A binder for this response regulator from Sphingomonas piscis faces a problem of mixed chemistry. The site sets oily side chains among charged ones, many of them acidic, so covering the nonpolar surface risks stranding a charge away from water. All structures and binding effects here are computed rather than measured, and may be mistaken.

Target: MHALIIEDDWLIADLIQGGLSDLGYTSFDVARNEDEAVSLAEERCPELITADGRLTDGSGVGAVRSICENRQIPVVFITGDQTPIVKIVPDAIIVDKPFRTDDLKEAVGVALTKRITFRRLHGE

Starting binder: MSEVERELKELVEKAKKNGTDPDEFWKEMWKIVFKHKKKMMKEVRKAGGKERKKAEKKVRKELLRAIRKAQDEYDYYEYEQRAKRKKALQ

Here is the predicted structure of the unmutated complex.
């Protein structure tokens, strides 16, 4: 299973990757900005996206919107500030920073089980 | 033992002694780790070229090792506490 991690802090990205590895993900792309995320998702479609709502350069919500425009991909947001996310995607699955690995795993499980995707959250 | 490893070890021992809530333990661990990351990366950025890349890789390995060690130690403690509670209820 392949995951895309949209996070500009390498330590946080590594912690996320570790948690996803525990869930059986074996392939990862890490994007530090919106353009990178879109490019990597086009090169290899992920089966899961984790995204920070805020990036040093750009928006994680914007990146997810672009990637999921024509694709149904489960999404978990991982952020220190959920305000910009809930304004756009009120029913988003959000993990607050700082996070426990078990909280991340639980959120991913919910996203996969309920098939929560960006298009579904926008009333598609 | 690195300074970050020592500080995280102290955090774990304090958490065991006081029965620290897991959420609070993780919050404190993140504070310590990101404090050290900022400090260590400030020194790394003084170097250039291949020396800088090598130092960045070393910092990354050291921080991840320190986090994993502290997490494993704390998780083992929590596992033991659950086992004791289960035995006491029998």
């Amino acid at each position: 299973m392949h995951a895309l991690i949209i996070e500009d802090d390498w330590l946080i990205a590594d912690l996320i990757q570790g948690g996803l590895s525990d869930l059986g993900y074996t392939s990862f792309d890490v994007a530090r900005n919106e353009d990178e995320a879109v490019s990597l998702a086009e090169e290899r479609c992920p089966e899961l996206i984790t995204a920070d709502g805020r990036l040093t350069d750009g928006s994680g919500v914007g990146a997810v919107r672009s990637i999921c425009e024509n694709r149904q991909i489960p999404v978990v947001f991982i952020t220190g500030d959920q305000t910009p996310i809930v304004k756009i995607v009120p029913d988003a699955i959000i993990v607050d920073k700082p996070f426990r690995t078990d909280d991340l795993k639980e959120a991913v499980g919910v996203a996969l089980t309920k098939r929560i995707t960006f298009r579904r959250l926008h009333g598609e | 033992m690195s300074e970050v490893e020592r500080e995280l070890k102290e955090l774990v021992e304090k958490a065991k002694k006081n029965g620290t809530d897991p959420d609070e333990f993780w919050k404190e661990m993140w504070k310590i780790v990101f404090k050290h990351k900022k400090k260590m990366m400030k020194e790394v950025r003084k170097a250039g070229g291949k020396e800088r890349k090598k130092a960045e890789k070393k910092v990354r390995k050291e921080l991840l090792r320190a986090i994993r060690k502290a997490q494993d130690e704390y998780d083992y403690y929590e596992y033991e506490q659950r086992a004791k509670r289960k035995k006491a209820l029998q």

The 90-residue binder meets the target through its second and third helices. Each mutant is compared with the parent sequence, meaning the best design so far.

## Mutant 1: positions 22, 23, 60 and 64

With proline 22 to tryptophan, aspartate 23 to glutamate, arginine 60 to leucine and leucine 64 to arginine, the binder is predicted to grip far worse. No reliable complex emerges. Leucine cannot reproduce Arg60's salt bridge to the target's Asp14, and Arg64 puts charge where leucine met the target's Leu11. Either could matter, but neither is tested alone.

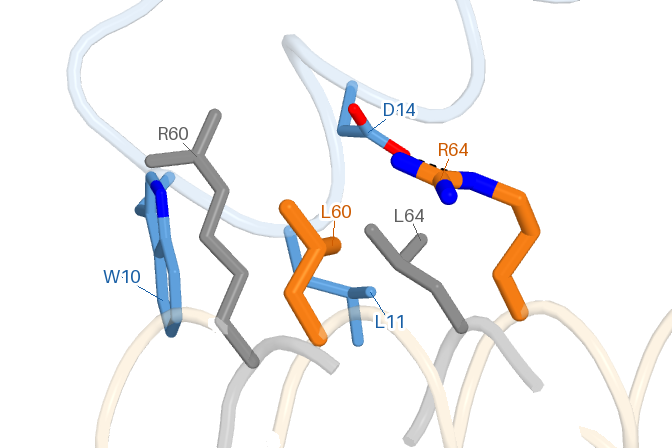
Arginine 60 to leucine and leucine 64 to arginine near target Trp10, Leu11 and Asp14, with old side chains gray, new ones orange and target residues blue. Throughout, dashed lines are the polar contacts of just the one model drawn; some don't hold up in repeat predictions, and the text doesn't count them.

## Mutant 2: positions 27, 34, 37 and 60

One would expect the mutant combining lysine 27 to glutamate, phenylalanine 34 to tyrosine, lysine 37 to arginine and arginine 60 to asparagine to bind far more weakly. Its placement is uncertain. In the parent, Phe34 covers the target's Leu11 and Ile12, while Lys37 and Arg60 pair with its Asp9 and Asp14. An added hydroxyl or disturbed charge pairing could be responsible.

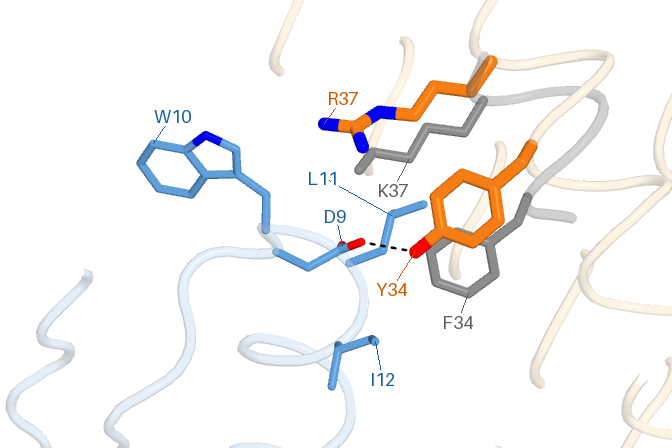
Lysine 37 to arginine and phenylalanine 34 to tyrosine near target Asp9, Trp10, Leu11 and Ile12.

## Mutant 3: positions 27, 60, 63 and 71

Together, lysine 27 to glutamine, arginine 60 to lysine, leucine 63 to alanine and glutamine 71 to tyrosine probably impair recognition severely. Again the model finds no convincing arrangement. Lysine keeps Arg60's charge but lacks its flat head, and alanine removes bulk near the target's Trp10, though the cause remains unresolved.

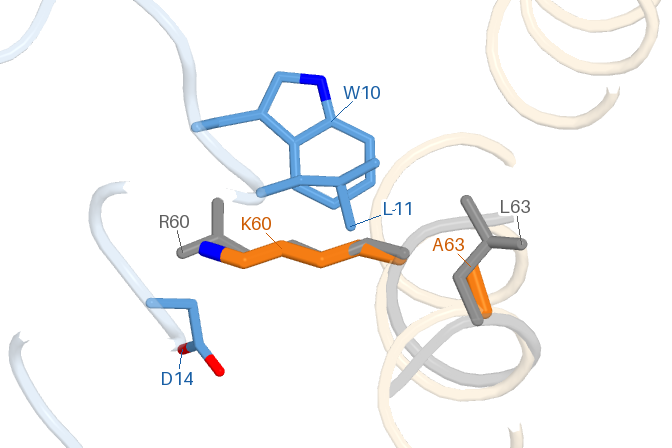
Arginine 60 to lysine and leucine 63 to alanine near target Trp10, Leu11 and Asp14.

## Mutant 4: position 56

Bottom line on glutamate 56 to phenylalanine: improved predicted binding. The glutamate, in the third helix, makes no lasting contact, whereas phenylalanine rests against the target's Trp10, as the binder's Leu63 now does too. A ring plausibly covers tryptophan's broad face better than a carboxylate can. This mutant becomes the parent.

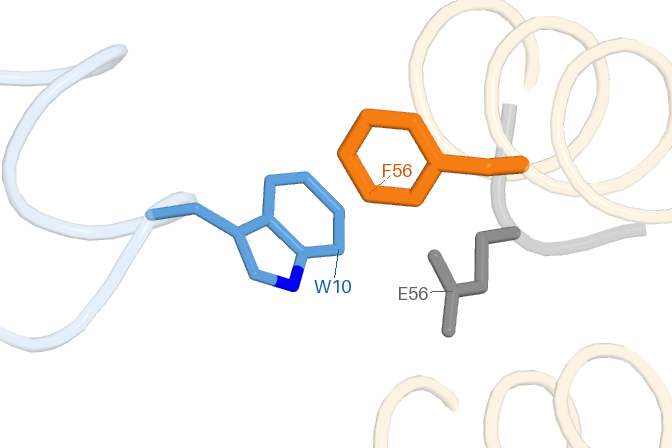
Glutamate 56 to phenylalanine beside target Trp10.

## Mutant 5: position 59

Against the new parent, valine 59 to alanine keeps predicted affinity near baseline. The shorter side chain loses touch with the target's Trp10, while the binder's Trp30 gains a hydrogen bond to the backbone of target Phe99. Either the valine contributes little or the changes offset each other. Valine stays.

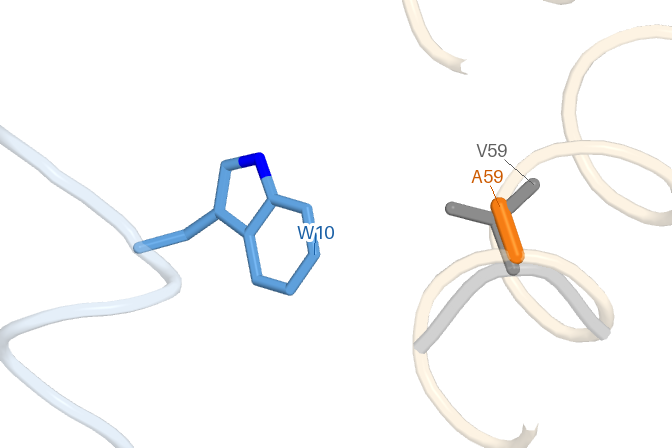
Valine 59 to alanine beside target Trp10.

## Mutant 6: position 63

With leucine 63 to phenylalanine, the modelled grip is worse. Leucine sits against the target's Trp10, but the larger ring only grazes Trp10 and Leu11. Although the binder's Val33 now reaches Leu11, a rigid ring apparently fits this space poorly. Leucine is retained.

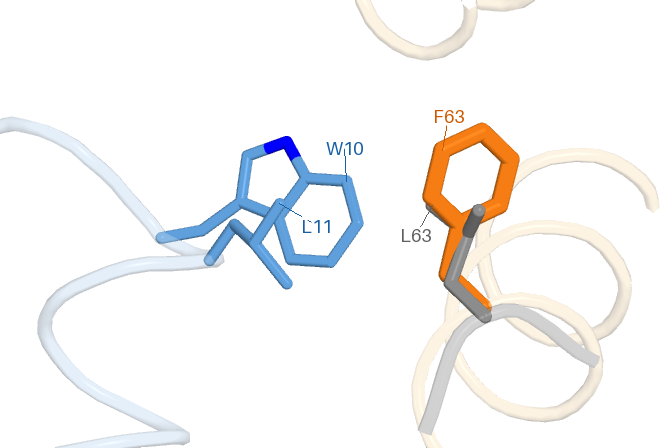
Leucine 63 to phenylalanine near target Trp10 and Leu11.

## Mutant 7: position 27

One would expect the lysine 27 to arginine mutant to bind about as tightly as its parent. Both side chains lean from the second helix onto the target's Pro98, presumably through their similar hydrocarbon stems. Lysine remains.

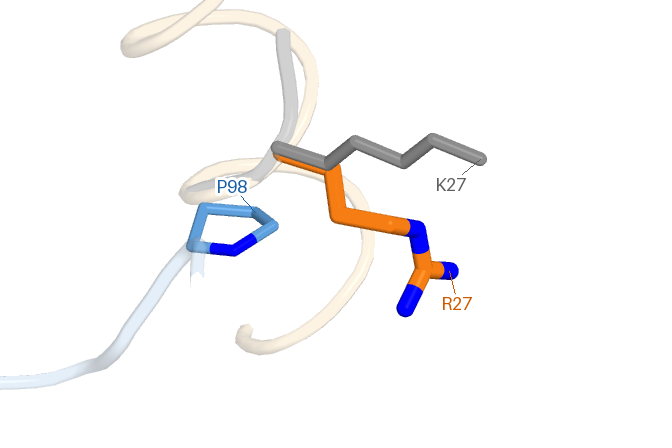
Lysine 27 to arginine beside target Pro98.

## Mutant 8: position 26

Per the model, tryptophan 26 to isoleucine probably enhances recognition. Tryptophan lies against the target's Arg100, while isoleucine also reaches Pro98 and Phe99 in the same loop. The compact, branched side chain seems to let the second helix settle more snugly there. Ile26 is carried forward.

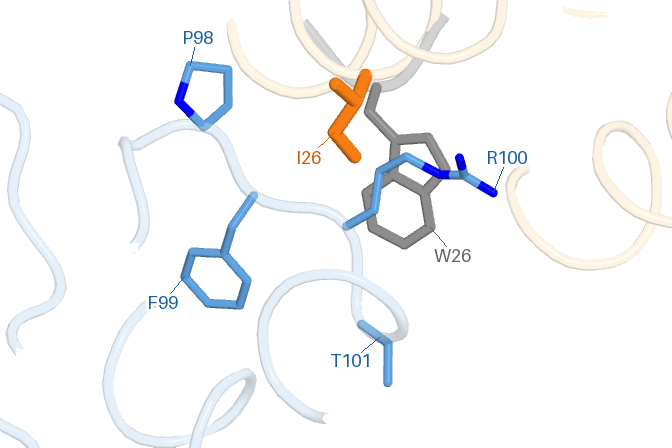
Tryptophan 26 to isoleucine near target Pro98, Phe99, Arg100 and Thr101.

## Mutant 9: position 17

For lysine 17 to arginine, the forecast is essentially unchanged binding. Neither residue engages the target from this spot in the first helix, and the charge is conserved. The parent stands.

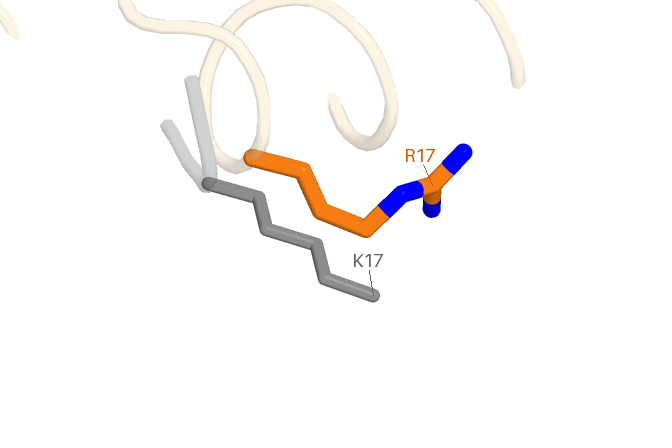
Lysine 17 to arginine, with no target residue close enough to draw.

## Mutant 10: positions 35, 67, 71 and 77

Relative to the parent, lysine 35 to arginine, isoleucine 67 to valine, glutamine 71 to glutamate and tyrosine 77 to tryptophan jointly raise predicted affinity. Glu71 hydrogen bonds to the target's Thr101, including its backbone, where glutamine had no steady hold. Val67 keeps target Leu15 but gives up Leu11. The binder's Leu64 leaves target Leu11 and Asp14, and its Arg68 gains a salt bridge to target Asp22. Positions 35 and 77 make no lasting contact before or after.

The new polar links may outweigh the lost packing, but no single mutation can take credit. All four enter the parent sequence.

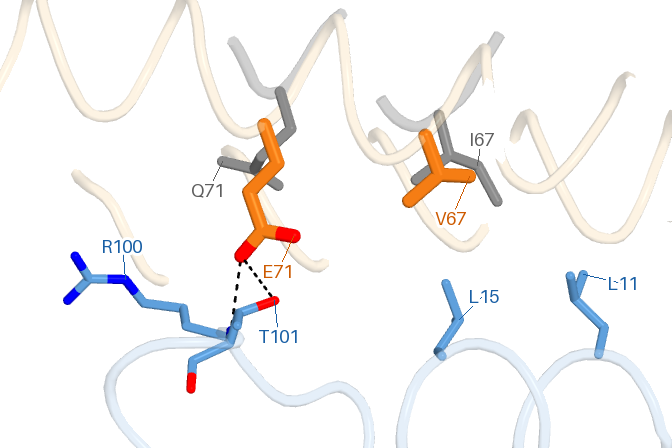
Isoleucine 67 to valine and glutamine 71 to glutamate near target Leu11, Leu15, Arg100 and Thr101.

## Mutant 11: position 78

With glutamate 78 to tyrosine, the computed grip is about the same. Neither side chain holds the target steadily. The neighboring binder Tyr79 gains a hydrogen bond to target Asp102 without evident benefit, and glutamate stays.

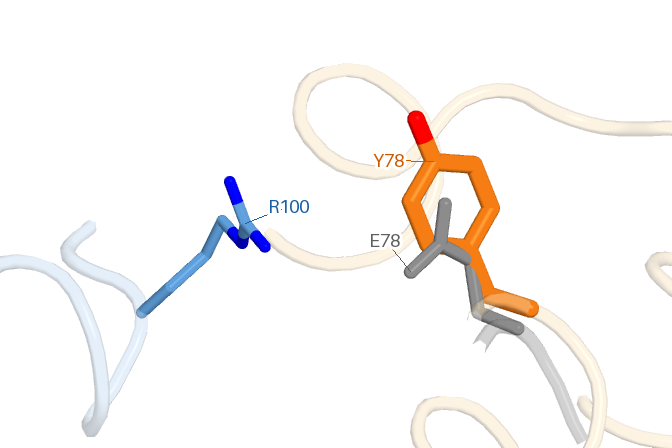
Glutamate 78 to tyrosine near target Arg100.

## Mutant 12: positions 37, 63, 64 and 67

One would expect far weaker binding from lysine 37 to tyrosine, leucine 63 to glutamate, leucine 64 to phenylalanine and valine 67 to isoleucine. No trustworthy complex results. Tyrosine cannot replace Lys37's salt bridge to target Asp9, and Glu63 brings charge where leucine now touches target Leu11. Both are suspects, as is added bulk at 64 and 67, which face target Leu15.

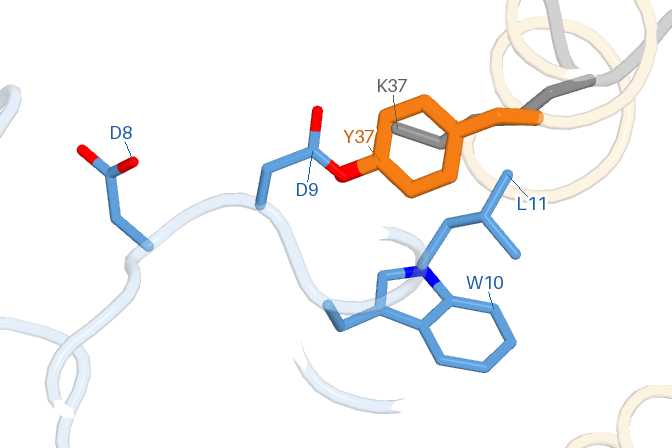
Lysine 37 to tyrosine near target Asp8, Asp9, Trp10 and Leu11.

## Mutant 13: position 64

Per the model, leucine 64 to threonine probably leaves recognition intact. Leucine contacts the target's Leu15, whereas the smaller, more polar threonine merely brushes Leu11 and Asp14. That packing therefore looks dispensable in this parent, though leucine is kept.

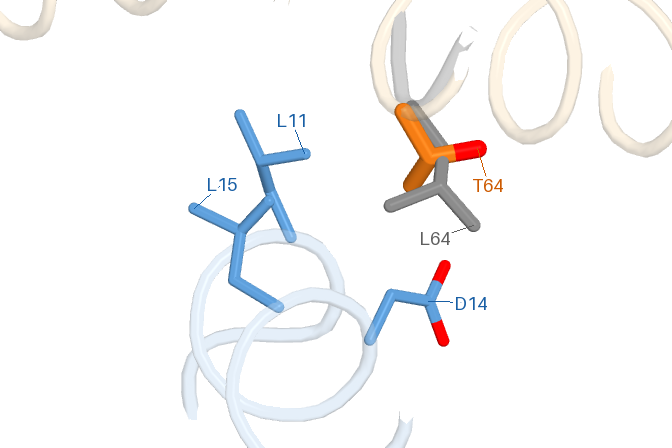
Leucine 64 to threonine near target Leu11, Asp14 and Leu15.

## Mutant 14: position 56

Bottom line on phenylalanine 56 to histidine: predicted binding is about the same. Histidine still lies against the target's Trp10 and adds a hydrogen bond to it, perhaps compensating for its smaller, less oily surface. Either ring appears to serve, and Phe56 remains.

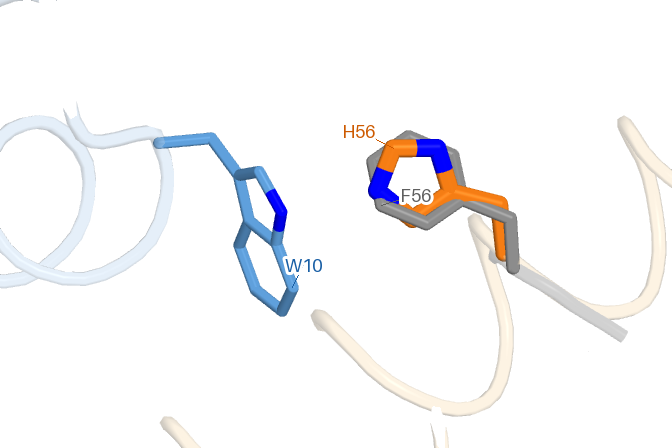
Phenylalanine 56 to histidine beside target Trp10.

## Mutant 15: position 21

Compared with the parent, aspartate 21 to proline holds predicted affinity roughly level. This loop position has no stable target contact either way. The binder's Asp23 is no longer close to the like-charged target Asp103, and its Glu71 nestles against target Thr101, but neither shift brings a clear gain. Aspartate stays.

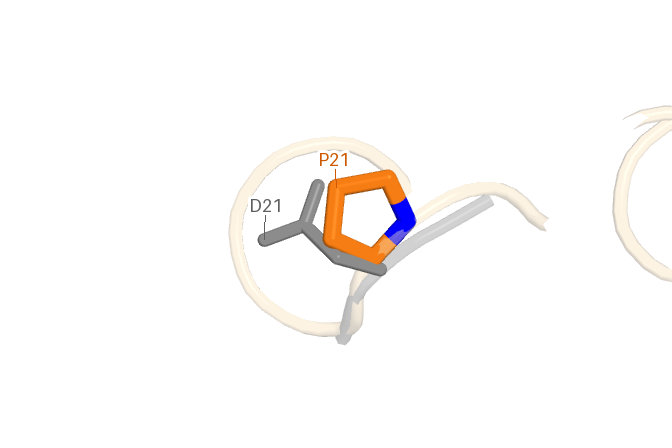
Aspartate 21 to proline, with no target residue close enough to draw.

## Mutant 16: positions 22, 27, 56 and 60

With proline 22 to histidine, lysine 27 to glutamate, phenylalanine 56 to leucine and arginine 60 to glutamate, the predicted grip is far worse. His22 adds a hydrogen bond to target Arg100, Glu27 still meets target Pro98, and Leu56 and Glu60 still touch target Trp10. However, Glu60 faces target Asp14 with a like charge where arginine formed a salt bridge. Repulsion is a plausible cause, though not isolated, and the binder's Ile26 also loses target Phe99. The parent is kept.

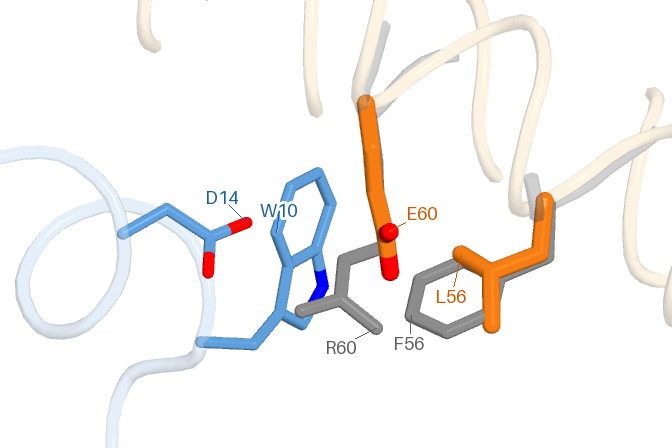
Arginine 60 to glutamate and phenylalanine 56 to leucine near target Trp10 and Asp14.

## What the site asks of a binder

The best design is mutant 10, which carries Ile26, Arg35, Phe56, Val67, Glu71 and Trp77. Its modelled interface is confident, and it is predicted to bind far better than the starting binder.

Final binder: MSEVERELKELVEKAKKNGTDPDEFIKEMWKIVFRHKKKMMKEVRKAGGKERKKAFKKVRKELLRAVRKAEDEYDYWEYEQRAKRKKALQ

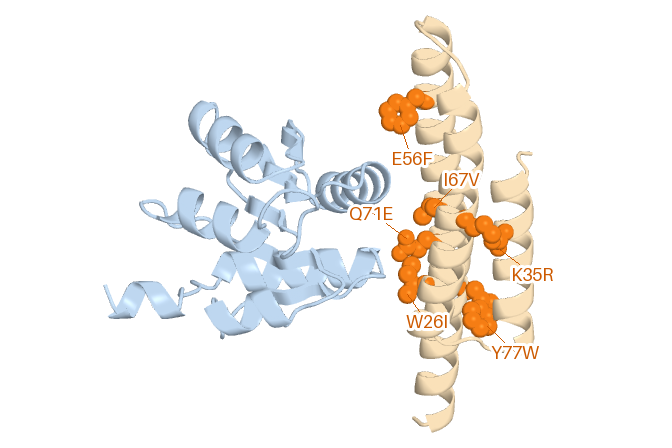
The final complex, with the target pale blue, the binder pale orange and side chains that differ from the start shown as orange spheres.

The predictions favor nonpolar side chains fitted to their spaces: a ring at 56 against target Trp10, isoleucine over tryptophan at 26 against the target's Pro98 to Arg100 loop, and leucine over phenylalanine at 63. The binder's Trp30 and Phe34 cover the patch around target Ile12, and Val67 meets target Leu15, although none is tested alone. Positions 59 and 64 tolerate smaller residues, and 27 accepts lysine or arginine.

Around this core, the favored design pairs Lys37, Arg60 and Arg68 with the target's Asp9, Asp14 and Asp22, and Glu71 with its Thr101. Every mutant replacing Lys37 or Arg60 is predicted to bind far worse, though always alongside other mutations. The cautious reading is to keep both, and to avoid an acid facing target Asp14 or a charge against target Leu11.